# Substitutions in a nanobody against riboflavin kinase

A glutamate on a strand of an arthropod riboflavin kinase meets this nanobody in three ways: through a salt bridge, a hydrogen bond and contact with an aromatic ring. All structures and outcomes here are predictions from modelled interfaces, not measurements.

Target sequence: MPNRMFSSVLPYFCSGPVCRGFGRGSKDLGCPTANFDYRVIEALPSELDCGIYYGFASVEGFEGVHKAVLSIGWNPYYKNDKKSVETHILHDFGTDFYGRAMKLVMLGHIRPERDFPSLEALIEEIQNDIRVAGEKLDLGEFQSFRTHPFFTEDGKGNS

Starting nanobody: EVQLVESGGGLVQPGRSLTLSCAASGFTFGLLVDGWYRQAPGKQRELVAAIAWVLKAYADSVKGRFTISRDNAKNSIYLQMNSLRPEDTALYYCARLDVLDEDQEPVWGQGTQVTVSS

Co-folded model of the target and the binder:
């Protein structure tokens, strides 16, 4: 079956509160993932397959729009019905930010999910994915997204 | 500070299954590699499986039989162990490490015993 992760679905913009897990991952909890609530997850296009992506993110109450690397994977309690988005923002906020709104634009895809032969190989690949994401996000075609109106309060323009 | 607590161990017959759970408490928003390790009597502790993002690693001896998974909403890590063999008998530990913090020592749990015998 052809890979349905095409440029037609990226860039993809999403926002929602950063969730603190309650251990159950049900709709009764309202927050089935650690990063976004279930409404953000349910709205994800099916073309955003599991894998590693890069983009920019901002967090309510903190300055700046930062590089981000993220994974899309399957939620263990909602197999085949729900994905999860785990976002790593390449910035040290100095504190947790659970409950704050996060805005994320996904700009590119690095790789699908895969298994590795060792812990060392896994760590090396993660570090390489971060390096690749950083290099890609320095390109002019992506840098303009740092000032995109999406990152201003309420999605209003920068002007 | 993160604390890790394992559960789900026990005595089982060969060929049966167990699911180990590791509950993490405390906050980290780093890029986390979580893993399951085991130590059999008289042997050194060895990696069983590791997970970060959607990326996974397995020891050769458990490939195809064990599956690691992680639920960030529950701050929990799981090890599904199928087709258990006597050589899987060990004390199983979970561990957590931030990939980007070179100076951080892994955080370890206290372990849960798995015994496979007929």
């Amino acid at each position: 079956m052809p890979n349905r992760m095409f440029s037609s679905v990226l860039p993809y913009f999403c926002s929602g509160p950063v969730c603190r897990g309650f251990g159950r991952g049900s709709k009764d909890l309202g927050c089935p993932t650690a990063n976004f609530d279930y409404r953000v997850i349910e709205a994800l296009p099916s073309e955003l397959d599991c894998g590693i992506y890069y983009g920019f993110a901002s967090v309510e109450g903190f300055e700046g729009v930062h590089k981000a690397v993220l994974s899309i994977g399957w939620n263990p309690y909602y197999k085949n019905d729900k994905k999860s988005v785990e976002t790593h923002i390449l910035h040290d906020f100095g504190t947790d930010f659970y409950g704050r709104a996060m805005k994320l634009v996904m700009l590119g895809h690095i790789r699908p999910e895969r298994d590795f032969p060792s812990l060392e190989a896994l760590i090396e690949e993660i570090q390489n994915d971060i390096r690749v994401a950083g290099e890609k996000l320095d390109l002019g075609e992506f840098q303009s997204f740092r000032t995109h109106p999406f990152f201003t309060e309420d999605g209003k323009g920068n002007s | 500070e993160v604390q890790l607590v394992e559960s789900g161990g026990g005595l089982v017959q060969p060929g049966r299954s167990l699911t180990l759970s590791c509950a993490a408490s405390g906050f980290t928003f780093g890029l986390l590699v979580d893993g399951w390790y085991r130590q059999a009597p008289g042997k050194q502790r060895e990696l069983v499986a590791a997970i970060a993002w959607v990326l996974k690693a397995y020891a050769d001896s458990v490939k195809g039989r064990f599956t690691i998974s992680r639920d960030n909403a529950k701050n929990s890590i799981y090890l599904q162990m199928n087709s258990l063999r006597p050589e899987d008998t060990a004390l199983y530990y979970c561990a957590r490490l931030d990939v980007l913090d070179e100076d951080q020592e892994p955080v370890w749990g206290q372990g849960t015993q798995v015994t496979v015998s007929s």

Numbering is sequential along each chain, with no antibody scheme. The glutamate is target Glu86, and its respective binder partners are Arg70, Asn72 and Trp53. The binder also covers a target helix running through Leu119, Leu122, Ile126 and Ile130. Each candidate modifies the current lead, initially the starting nanobody, and is compared with it.

## Lysine in place of Trp53

Binder Trp53, in CDR2, rests against target Ile52, Val69, Ser71, Glu86 and Ile126. The short version for lysine: likely much worse binding. No reliable pose emerges, probably because a flexible, charged chain cannot replace a ring on this largely nonpolar patch.

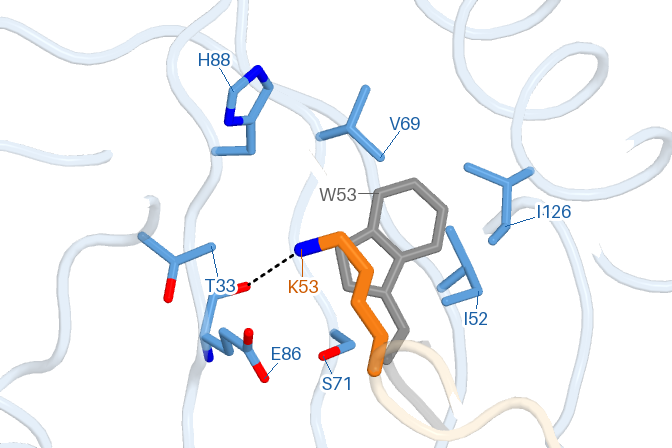
Lysine (orange) in place of Trp53 (gray), with target residues including Val69 and Glu86 in blue. These views use one predicted model apiece and draw its polar contacts as dashes; the description keeps to bonds found in a majority of the models.

## Phenylalanine in place of Trp53, tyrosine in place of Val54

This candidate changes Trp53 along with its neighbor Val54, which touches target Glu113. For this pair, predicted binding is about steady, so the lead stays. The pose shifts: Phe53 reaches target His88 but leaves Ile52 and Ile126, while Tyr54 hydrogen-bonds to target Ser84. Gains and losses may cancel.

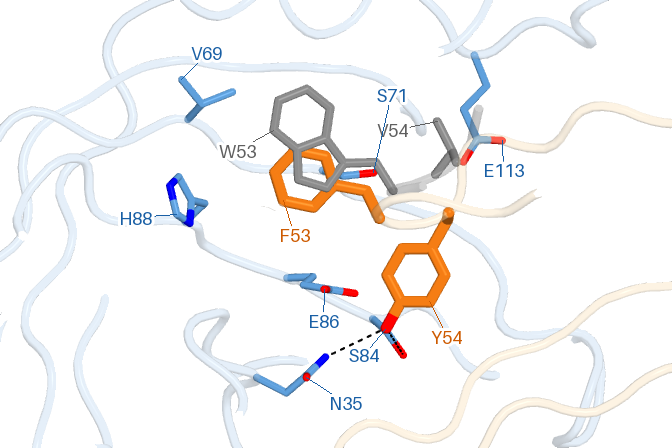
Phenylalanine and tyrosine in place of Trp53 and Val54, with target Ser84, His88 and Glu113.

## Methionine in place of Phe29, lysine in place of Leu55

Binder Phe29 has no stable partner, while Leu55 lies against target Arg111, Phe116, Leu122 and Ile126. With both replaced, predicted affinity worsens. Met29 finds target Asp96 and Phe97, and Lys55 forms a salt bridge with target Glu113. However, the binder moves and loses the backbone hydrogen bond from its Lys56 to target Phe116. The new bridge may not repay that loss and the vacated leucine site.

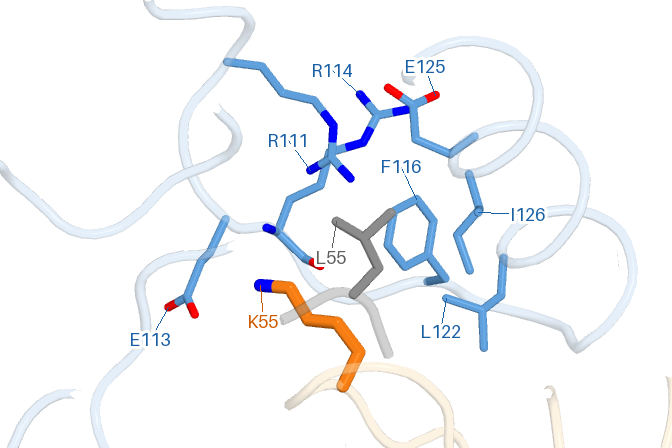
Lysine in place of Leu55, with target Arg111, Glu113 and Phe116.

## Phenylalanine in place of Val33, isoleucine in place of Leu55

Binder Val33 grazes the target helix, including Leu122 and Ile126, which binder Leu55 also contacts. The short version for this pair: likely far worse binding. No dependable pose forms. Crowding by the added ring is plausible, though isoleucine's branching could also matter.

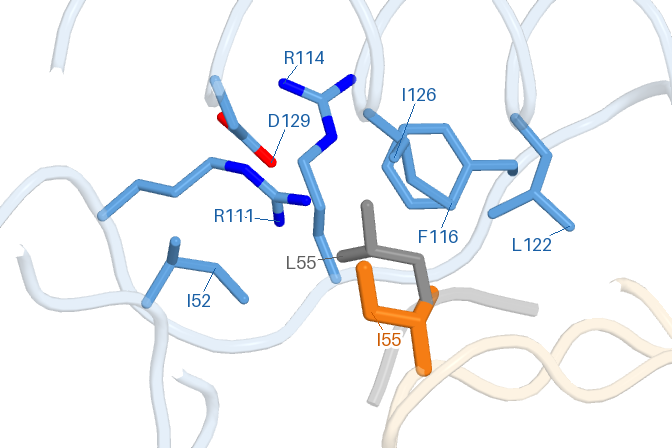
Isoleucine in place of Leu55, with target Arg111, Phe116 and Leu122.

## Phenylalanine in place of Trp53

Here only the binder tryptophan over target Val69, Ser71 and Glu86 changes. For this substitution, predicted binding is higher, and the candidate becomes the current lead. Phe53 keeps the strand contacts, adds target Leu70 and releases Ile126. Binder Phe29 gains target Thr33 and Tyr98, and binder Lys56 adds a backbone hydrogen bond to target Arg114. The smaller ring seems to seat better, a benefit that Tyr54 apparently offset earlier.

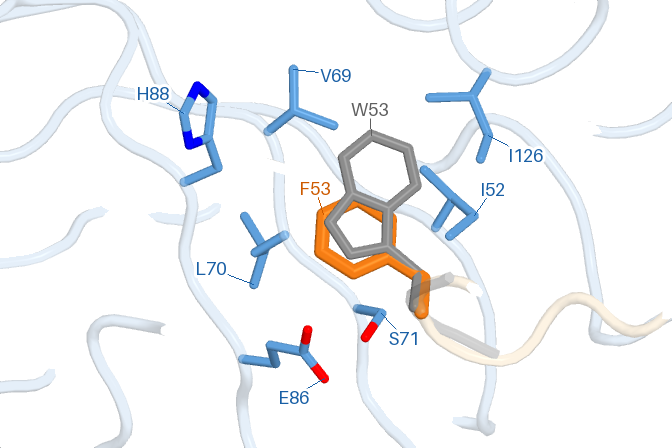
Phenylalanine in place of Trp53, with target Ile52, Val69 and Leu70.

## Leucine in place of Phe29, valine in place of Ala50

Binder Phe29 now contacts target Pro32, Thr33, Ala34, Phe97 and Tyr98, while Ala50 brushes target Leu119 and Leu122. With both replaced, predicted affinity worsens sharply. Leu29 makes only glancing contacts, Val50 presses on target Leu122, and binder Leu47 loses target Leu119 as the pose shifts. Extra bulk at position 50 may displace the binder.

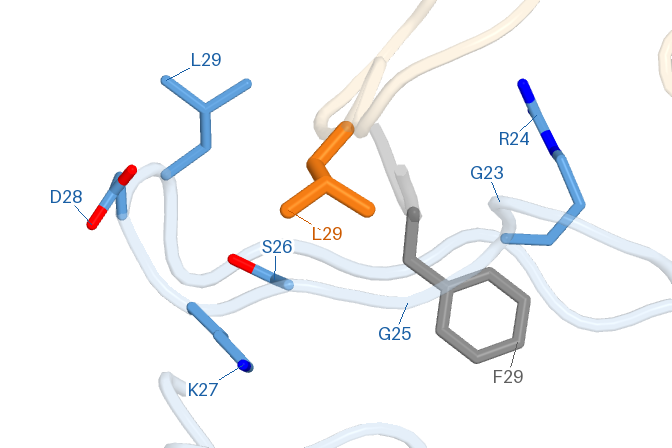
Leucine in place of Phe29, with target Gly23, Arg24 and Gly25.

## Asparagine in place of Phe27, tyrosine in place of Phe29

In CDR1, Phe27 touches target Thr95 and Asp96, and Phe29 covers the patch around target Pro32. The short version for this pair: likely no change, and the lead stays. Asn27 meets target Arg24, while Tyr29 hydrogen-bonds to the backbone of target Thr95. The loop appears to trade one workable arrangement for another.

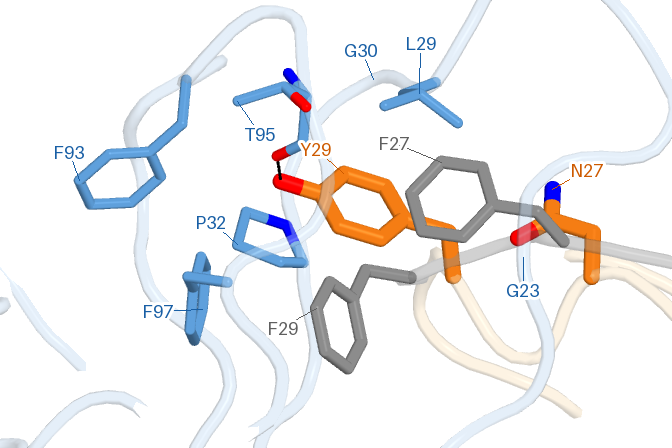
Asparagine and tyrosine in place of Phe27 and Phe29, with target Pro32 and Thr95.

## Tryptophan in place of Thr28, valine in place of Phe53

Binder Thr28 skims target Cys31 and Pro32, and Phe53 sits on the target strands. For this pair, predicted binding is far lower. The binder has no convincing placement. Valine is probably too small to replace the ring, although the tryptophan may contribute.

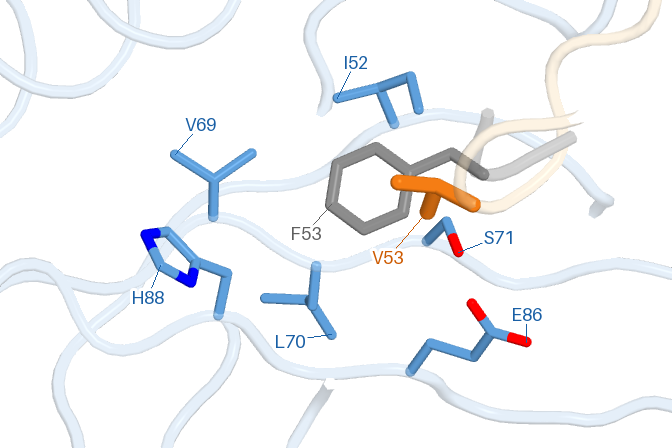
Valine in place of Phe53, with target Val69, Leu70 and Ser71.

## Glutamate in place of Phe29

This candidate puts a charge where the binder's ring touches target Pro32, Phe97 and Tyr98. Predicted affinity is maintained, leaving the lead unchanged. Glu29 lies near the similarly charged target Asp92, and some contacts elsewhere disappear. The contacts do not explain this tolerance, but the result suggests that the ring is dispensable.

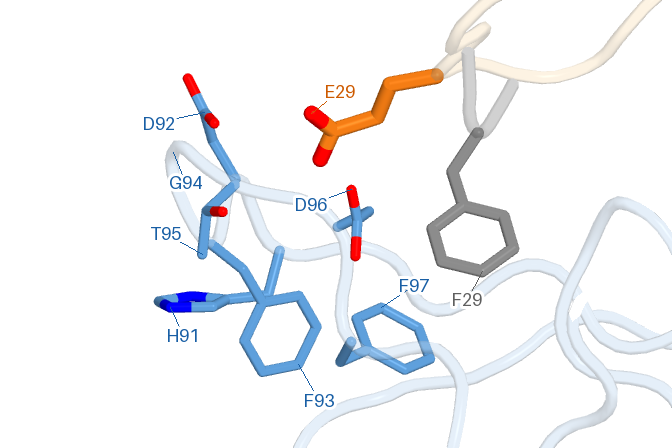
Glutamate in place of Phe29, with target Asp92 and Phe97.

## Tryptophan in place of Gly26, phenylalanine in place of Ala50

Binder Gly26 lightly touches target Asp28 and Leu29, as Ala50 does target Leu119 and Leu122. The short version for enlarging both: likely much worse binding. Trp26 makes little contact. Phe50 leans on both helix leucines, but binder Lys56 and Ala57 lose target Arg114 and Ser118, respectively. Limited room at position 50 is again plausible, though never tested alone.

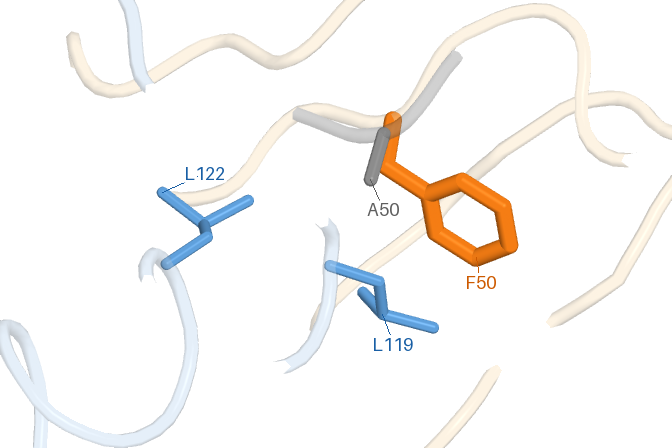
Phenylalanine in place of Ala50, with target Leu119 and Leu122.

## Leucine in place of Phe29, isoleucine in place of Phe53

Two binder rings go, Phe29 beside target Pro32 and Phe53 over the strands. For this pair, predicted binding is much lower, with no trustworthy pose. Since position 29 tolerates glutamate, losing the ring at 53 is the likelier cause.

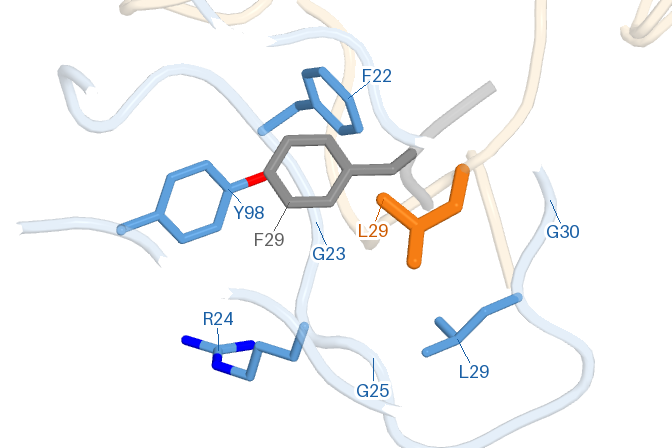
Leucine in place of Phe29, with target Phe22, Arg24 and Tyr98.

## Valine in place of Leu31

Binder Leu31 spans target His88, Ile126 and Ile130. With valine there, predicted affinity worsens. Val31 keeps His88 and Ile130 but misses Ile126, and binder Phe29 changes partners. Leucine's reach probably helps position CDR1 between strand and helix.

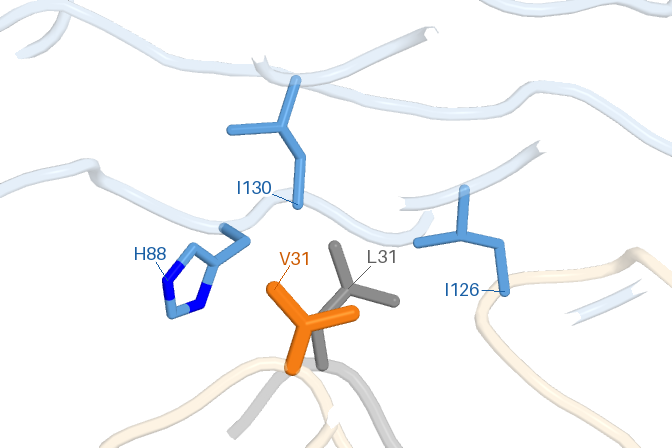
Valine in place of Leu31, with target His88, Ile126 and Ile130.

## Valine in place of Ala52, aspartate in place of Leu55

Binder Ala52 scarcely reaches target Leu122 and Ile126, while Leu55 contacts both, plus target Ile52, Arg111 and Phe116. The short version for this pair: likely better binding, and both join Phe53 in the current lead.

Val52 now rests firmly on Leu122 and Ile126. Asp55 forms a salt bridge with target Arg111 and a hydrogen bond to the backbone of Arg114, despite the nearby negative charge of target Asp129. Filling a nonpolar gap and pairing with the arginine could each help, and their shares cannot be separated.

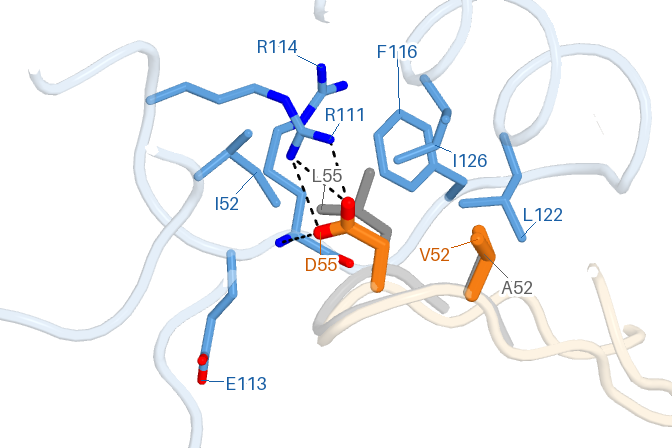
Valine and aspartate in place of Ala52 and Leu55, with target Arg111, Arg114 and Leu122.

## Asparagine in place of Leu32

Binder Leu32 touches target Pro32. For this substitution, predicted binding is steady, and the lead is retained. Asn32 finds no lasting partner, suggesting that the proline contact contributes little.

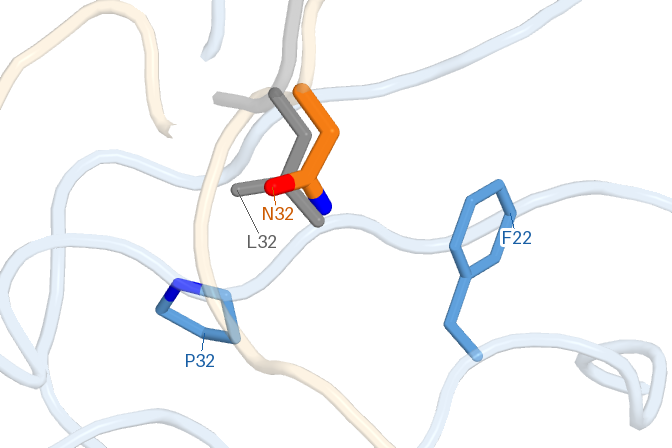
Asparagine in place of Leu32, with target Phe22 and Pro32.

## Isoleucine in place of Gly26, tyrosine in place of Phe53

Binder Gly26 grazes target Asp28 and Gly30, and Phe53 covers the strand patch, now including target His88. With both replaced, predicted affinity worsens greatly. Ile26 has no consistent contact. Tyr53 hydrogen-bonds to the backbone of target Val69 but loses His88 as the pose shifts. Accommodating the hydroxyl may cost more than the bond returns, or replacing glycine may strain CDR1.

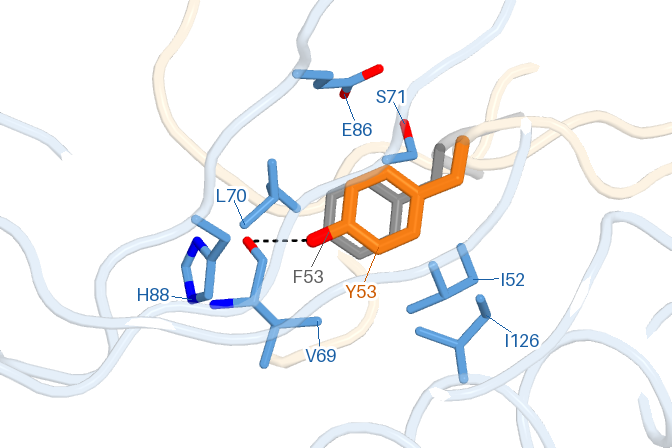
Tyrosine in place of Phe53, with target Val69, His88 and Ile126.

## Glutamate in place of Leu100, threonine in place of Glu102

In CDR3, Leu100 touches target Ile130 and Glu102 hydrogen-bonds to target Gln127. The short version for this pair: likely better binding, and both are carried forward. Glu100 keeps Ile130 and adds a hydrogen bond to target His88, while Thr102 settles on target Ile123. Glutamate's carbon stem and polar tip may suit this mixed surface, but either substitution could supply the gain.

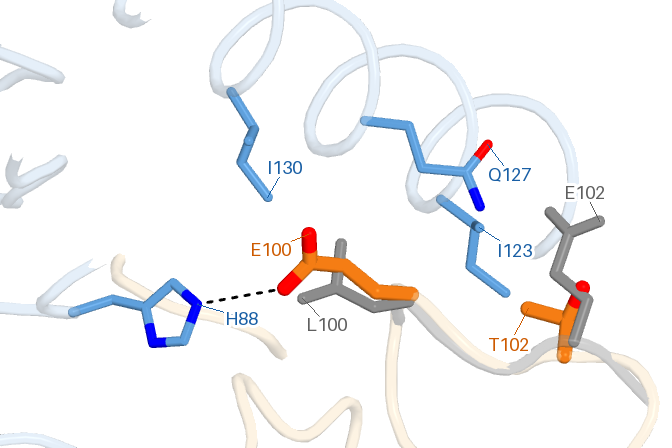
Glutamate and threonine in place of Leu100 and Glu102, with target His88, Ile123 and Ile130.

## The final design

That last candidate is the best overall, with far better predicted binding than the start. It carries the substituted residues Val52, Phe53, Asp55, Glu100 and Thr102.

Final sequence: EVQLVESGGGLVQPGRSLTLSCAASGFTFGLLVDGWYRQAPGKQRELVAAIVFVDKAYADSVKGRFTISRDNAKNSIYLQMNSLRPEDTALYYCARLDVEDTDQEPVWGQGTQVTVSS

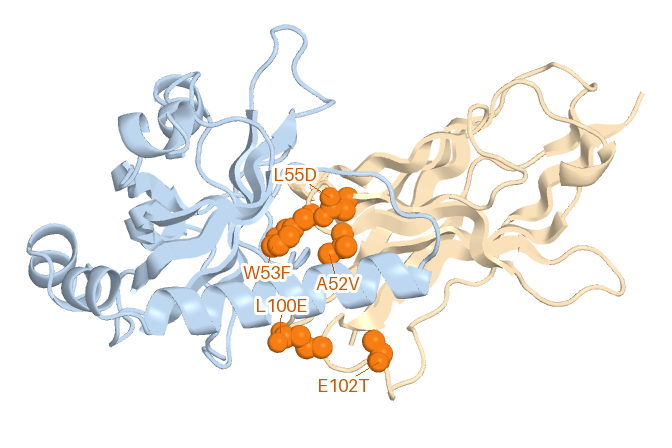
The final complex, with the target pale blue, the binder pale orange and the changed side chains as orange spheres.

## What this target wants

The predictions favor an interface centered on CDR2. The clearest preference is for phenylalanine at binder position 53, against the target strands. They also favor Val52 on the nonpolar helix together with Asp55 facing target Arg111. Around this core, they favor leucine's length at position 31 and the pairing of Glu100, beside target His88, with Thr102 on the helix. Binder Arg70 and Asn72 still engage target Glu86, though neither is varied.

Binder positions 27, 29 and 32 look more forgiving. The predictions argue against lysine at 53 and, less certainly because the evidence comes from paired substitutions, against aliphatic residues or tyrosine at 53, lysine or isoleucine at 55, and added bulk at 26, 33 or 50.